Designing a minibinder against a UPF0271 protein

The binder covers a mostly helical patch of the UPF0271 protein from Psychroflexus, where small and nonpolar side chains lie among histidines and glutamates, with loops along one edge. The target sequence may be a single domain of the protein. All structures here are predicted, and every outcome rests on a computed assessment of the interface, with nothing measured.

Target sequence: MKPININCDLAEGYEYESQIMPLISSCNIACGGHYGTETSIKKAIQQAQQHQVKIGAHPSFPDKENFGRKLMNISSQELRLSLSAQLHHFRELCQDEDADWHHIKFHGALYNHLAKDKDLAKLCFEVIEDLNREVVVFTLPESELLNFKSDKIKYWVEGFADRTYADDFSLTPRKFSNAMHDTSKAIFNQVLNLAEAKIISTSGKIKKQTIDTICLHSDSKLTLNHLEYLHEQLPKFGYEIER

Starting binder, 71 residues: DDDDDEKIFKKLKKAFKKLYKLFLKYKDKEVSKYILKFYYYLKYNDGKDYKKAKKVLKKLKKKFKKVIKKN

Each trial alters the working design, meaning the best binder so far.

1. Problem: Tyr39, in the binder's second helix, hydrogen-bonds to the target's Glu78 and rests against Leu81, Ser82 and Ala85. What follows from changing tyrosine 39 to lysine? Solution: The replacement is predicted to destabilize the complex greatly and is dropped. No reliable pose emerges. Lysine could pair with Glu78, but probably cannot cover the nonpolar surface as a ring does.

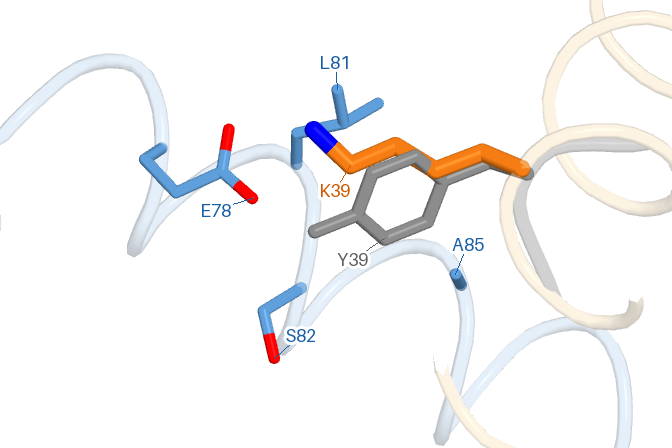
Tyrosine 39 to lysine, overlaid on the earlier pose, with the old side chain gray, the new one orange and the target's Glu78, Leu81, Ser82 and Ala85 blue. Only one of the repeated predictions is pictured each time, with dashes for its possible hydrogen bonds; the discussion ignores those that don't recur across predictions.

2. Problem: With the same contacts at stake, how does tyrosine 39 to asparagine fare? Solution: It is expected to hurt badly, and Tyr39 stays. The binder cannot be placed with confidence. Asparagine can hydrogen-bond, but is likely too short and polar to span the target's Glu78 and Ala85.

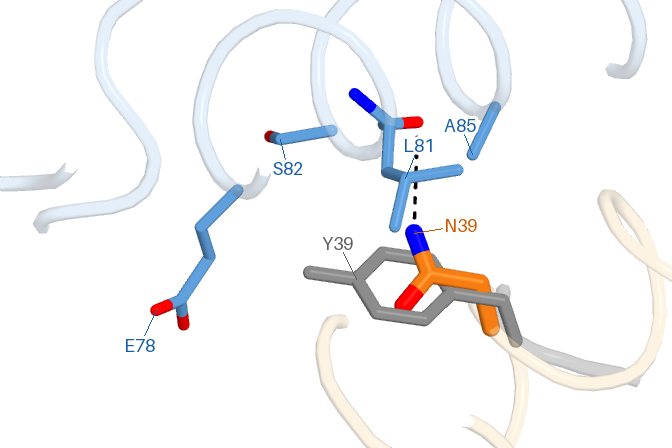
Tyrosine 39 to asparagine, beside the target's Glu78, Leu81, Ser82 and Ala85.

3. Problem: In the second helix, Leu36 lies against the target's Ser84, Ala85 and His88. Tyr44 touches the target's Pro62 and hydrogen-bonds to Ser82 and, through backbone, to Lys64. What comes of leucine 36 to tyrosine with tyrosine 44 to phenylalanine? Solution: The pair is predicted to stabilize the complex and enters the working design. Tyr36 adds the target's Leu81 to leucine's contacts. Phe44 gives up the Ser82 hydrogen bond, keeps the backbone one, and nestles against Gly33, Pro62, Ser82 and Gln86. Broader packing may explain the gain, though neither replacement is tested alone.

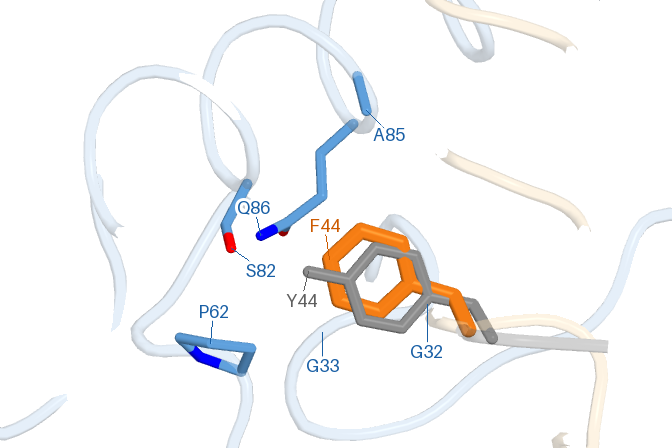
Tyrosine 44 to phenylalanine, among the target's Gly33, Pro62, Ser82 and Gln86.

4. Problem: Tyr39 now bonds to the target's Glu78 and covers Leu81 and Ala85. What is the effect of tyrosine 39 to arginine? Solution: A large destabilization is predicted, so arginine is discarded. No dependable pose is found, suggesting that its reach and positive charge cannot substitute for aromatic packing.

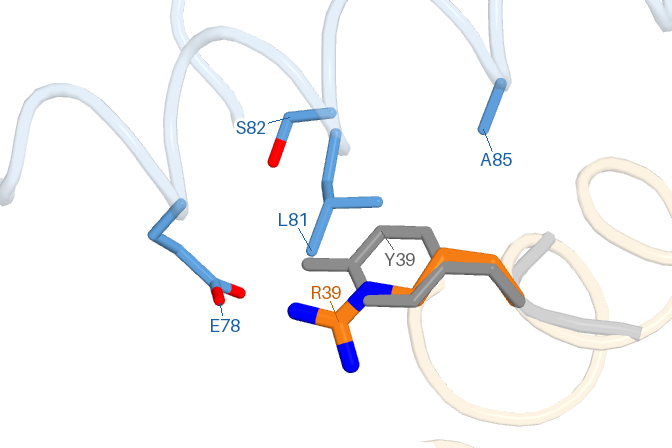
Tyrosine 39 to arginine, overlaid on the earlier pose near the target's Glu78, Leu81 and Ala85.

5. Problem: Tyr36 covers the target's Leu81, Ser84, Ala85 and His88, while Tyr39 shares Leu81 and Ala85 and bonds to Glu78. What about tyrosine 36 to threonine with tyrosine 39 to histidine? Solution: Together they are expected to hurt severely and are rejected. The binder's placement becomes uncertain. Shrinking both residues plausibly uncovers their shared patch, but the blame cannot be divided.

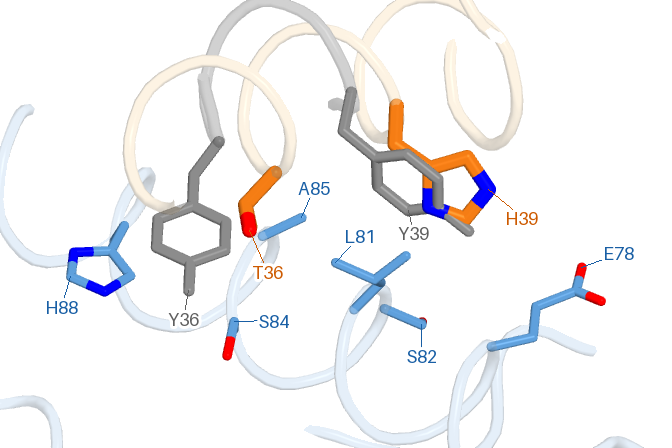
Tyrosine 36 to threonine and tyrosine 39 to histidine, facing the target's Glu78, Leu81, Ala85 and His88.

6. Problem: Phe44 meets the target's Gly33, Pro62, Ser82 and Gln86, with a backbone bond to Lys64. How does phenylalanine 44 to glutamine compare? Solution: It is predicted to destabilize the complex, and Phe44 remains. Gln44 holds no lasting contact, and the binder's Tyr40 loses its hydrogen bond to the target's Cys31 backbone. A flexible amide seems a poor filler for this site.

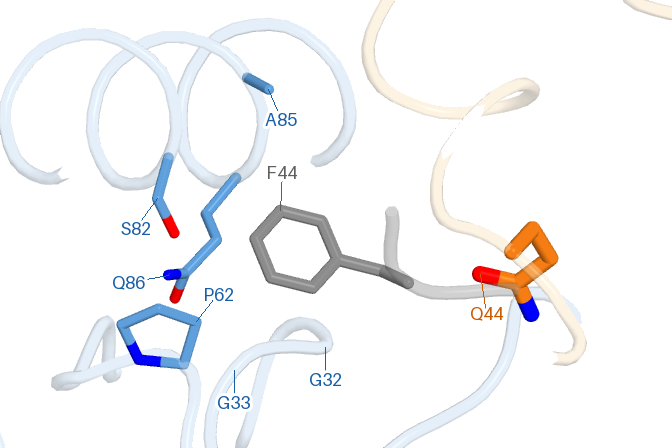
Phenylalanine 44 to glutamine, near the target's Gly33, Pro62, Ser82 and Gln86.

7. Problem: The binder's Lys33 has no stable target contact. Tyr40, also in the second helix, bonds to the target's Cys31 backbone and touches Ala85, Gln86 and His89, while Phe44 sits against Pro62. What results from lysine 33 to methionine, tyrosine 40 to glutamine and phenylalanine 44 to tyrosine? Solution: The trio is expected to hurt greatly and is set aside. No trustworthy pose results. Losing the ring at 40 is a likely cause, since earlier designs were placed with Tyr44, but it is not isolated.

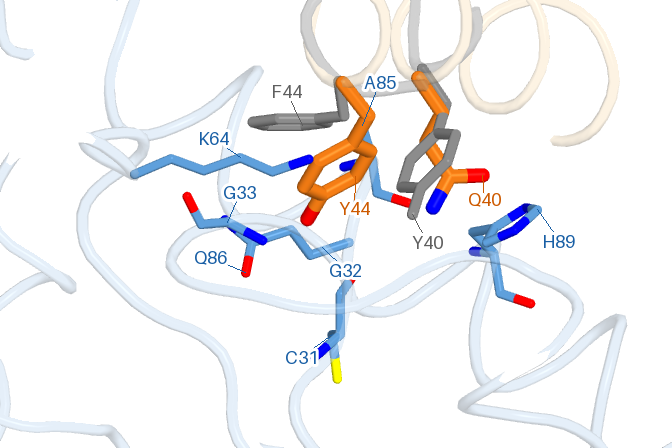
Tyrosine 40 to glutamine and phenylalanine 44 to tyrosine, overlaid on the earlier pose by the target's Cys31, Lys64, Gln86 and His89.

8. Problem: Tyr40 and Phe44 retain those contacts, and the binder's loop residue Asp46 grazes the target's Lys64. How do tyrosine 40 to phenylalanine, phenylalanine 44 to tyrosine and aspartate 46 to serine fare? Solution: Predicted to destabilize the complex, they are not kept. Phe40, lacking a hydroxyl, loses the bond to the target's Cys31 and touches only His89. Tyr44 meets Gly32 and Pro62 and bonds to Ser82 and Lys64, while Ser46 brushes Thr37. The missing Cys31 bond may matter, although all three replacements could contribute.

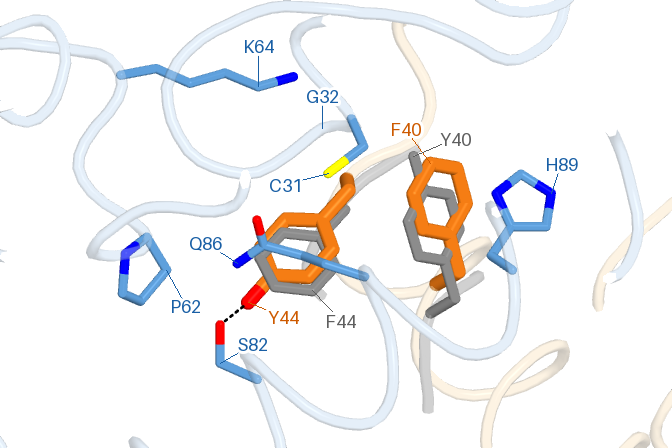
Tyrosine 40 to phenylalanine and phenylalanine 44 to tyrosine, with the target's Cys31, Pro62, Ser82 and His89.

9. Problem: Phe44 lies between the target's Gly33, Pro62, Ser82 and Gln86. What does phenylalanine 44 to tryptophan do? Solution: It is expected to hurt, leaving the working design unchanged. Trp44 touches the target's Pro62, Ala85 and Gln86 but loses the backbone bond to Lys64, and the binder's Tyr40 parts from Cys31 and Ala85. The larger ring may crowd its neighbor.

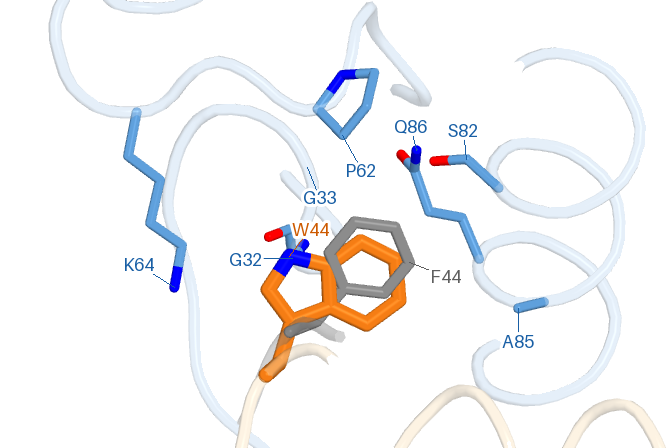
Phenylalanine 44 to tryptophan, beside the target's Pro62, Lys64, Ala85 and Gln86.

10. Problem: Tyr20, in the binder's first helix, touches the target's Leu81, and Tyr36 spans Leu81, Ser84, Ala85 and His88. What follows from tyrosine 20 to tryptophan with tyrosine 36 to asparagine? Solution: The prediction is a destabilized complex, so both tyrosines stay. Trp20 still meets the target's Leu81. Asn36 leaves it, while hydrogen-bonding to Ser84 and the Ala85 backbone. Those bonds may not repay the lost ring, though Trp20 could share responsibility.

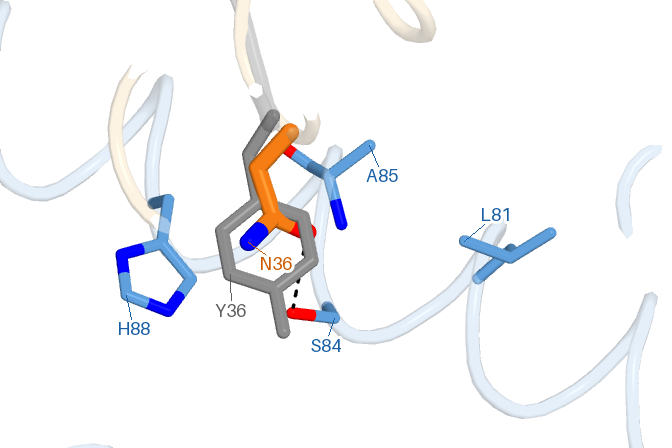
Tyrosine 36 to asparagine, against the target's Leu81, Ser84, Ala85 and His88.

11. Problem: Ser32, in the binder's second helix, makes no consistent target contact. What happens with serine 32 to lysine? Solution: This replacement is expected to help and joins the working design. Lys32 forms a salt bridge with the target's Asp130, apparently supplying the length and charge that serine lacks.

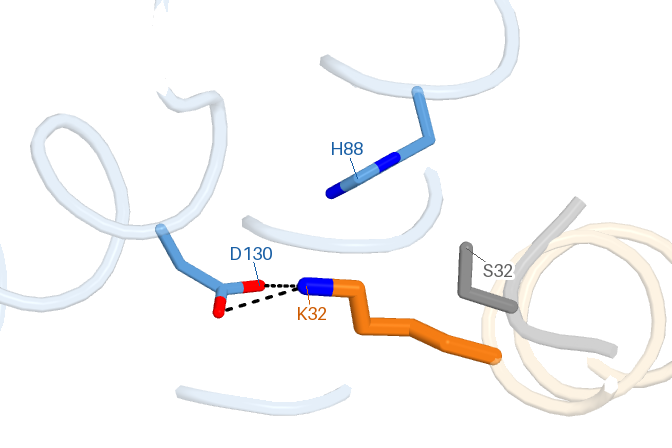
Serine 32 to lysine, near the target's His88 and Asp130.

12. Problem: Lys32 pairs with the target's Asp130, and Tyr39 rests on Leu81, Ser82 and Ala85. How do lysine 32 to asparagine and tyrosine 39 to serine perform? Solution: They are predicted to destabilize the complex sharply, and neither is retained. No credible pose remains. Both the charge and the ring are gone, and earlier trials suggest that losing Tyr39 could suffice.

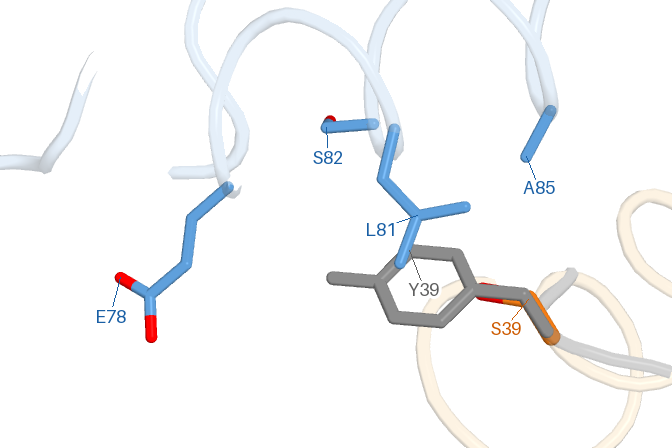
Tyrosine 39 to serine, beside the target's Glu78, Leu81, Ser82 and Ala85.

13. Problem: The binder's Asp3, in the first helix, and Tyr34, in the second, have no lasting target contacts. Tyr40 bonds to the target's Cys31 backbone and touches Ala85, Gln86 and His89. What comes of aspartate 3 to glutamate, tyrosine 34 to leucine and tyrosine 40 to tryptophan? Solution: The set is predicted to stabilize the complex and becomes part of the working design. Trp40 preserves the Cys31 bond and His89 contact, trading the target's Ala85 and Gln86 for Thr37, Glu38 and Ile41. Glu3 and Leu34 stay out of contact, and the binder's Lys43 lets go of the target's Pro62 and Glu78. Tryptophan's broad ring and NH donor plausibly drive the gain, but no variant isolates it.

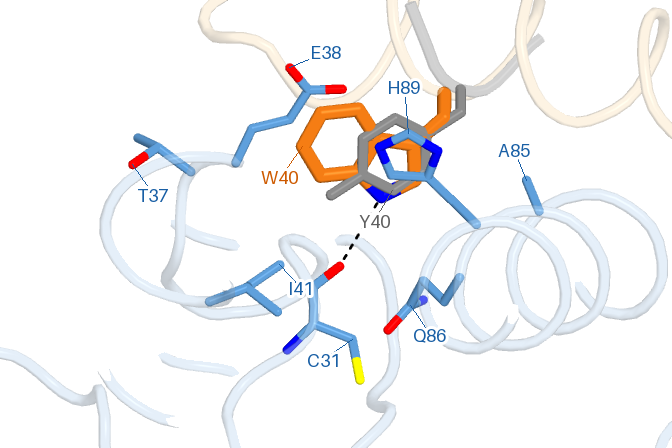
Tyrosine 40 to tryptophan, among the target's Cys31, Thr37, Glu38, Ile41 and His89.

14. Problem: Tyr39 bonds to the target's Glu78 and covers Leu81 and Ala85. What is the result of tyrosine 39 to alanine? Solution: Alanine is expected to hurt and is passed over. Ala39 only skims the target's Leu81 and Ala85, and the binder's Phe44 shifts from Gly32 and Gly33 toward Ala85. A methyl group probably leaves the site underfilled. The milder loss than in earlier trials here may reflect the changed working design.

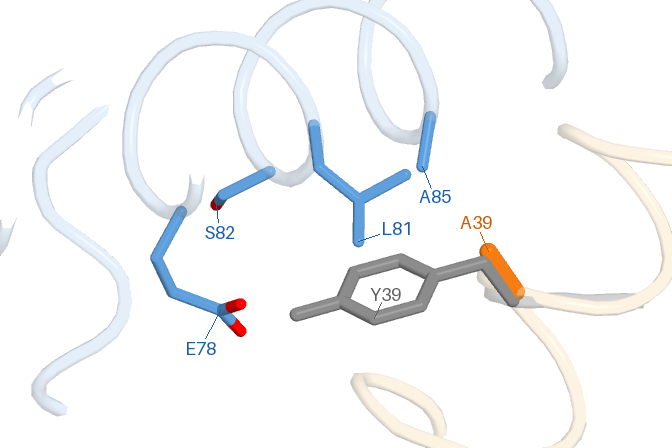
Tyrosine 39 to alanine, facing the target's Glu78, Leu81 and Ala85.

15. Problem: Lys52, in the binder's third helix, forms a salt bridge with the target's Glu38. How does lysine 52 to arginine compare? Solution: Predicted stability is essentially unchanged, and Lys52 stays. Arg52 makes the same bridge, so either positive side chain appears adequate.

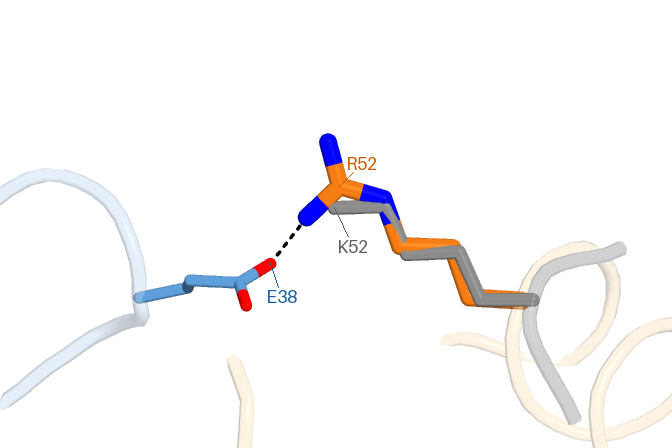
Lysine 52 to arginine, beside the target's Glu38.

The best design comes from trial 13 and carries Glu3, Lys32, Leu34, Tyr36, Trp40 and Phe44. Its interface is modelled with confidence, and its complex is predicted to be far more stable than the starting one.

Final binder: DDEDDEKIFKKLKKAFKKLYKLFLKYKDKEVKKLIYKFYWYLKFNDGKDYKKAKKVLKKLKKKFKKVIKKN

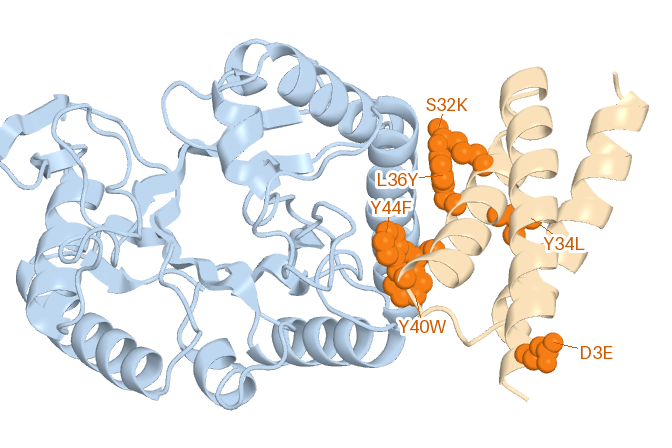
The final complex, with the target pale blue, the binder pale orange and side chains that differ from the start as orange spheres.

The predictions favor a binder whose second helix presents a row of aromatic rings. Tyr36 and Tyr39 cover the target's Leu81 and Ala85, with Tyr39 also bonding to Glu78, and the first helix adds Phe16 and Tyr20 against Leu81. Position 40 favors a ring that can donate a hydrogen bond to the target's Cys31 backbone, with tryptophan in the best design. At 44, phenylalanine fares better than glutamine or tryptophan beside the target's Pro62.

Around these rings, the binder's Lys32, Lys37 and Lys52 pair with the target's Asp130, Glu92 and Glu38 respectively, and Tyr41 also bonds to Glu38. The predictions argue against exchanging the central rings for small or flexible polar side chains, above all at 39, even where a nearby glutamate seems to invite a positive charge.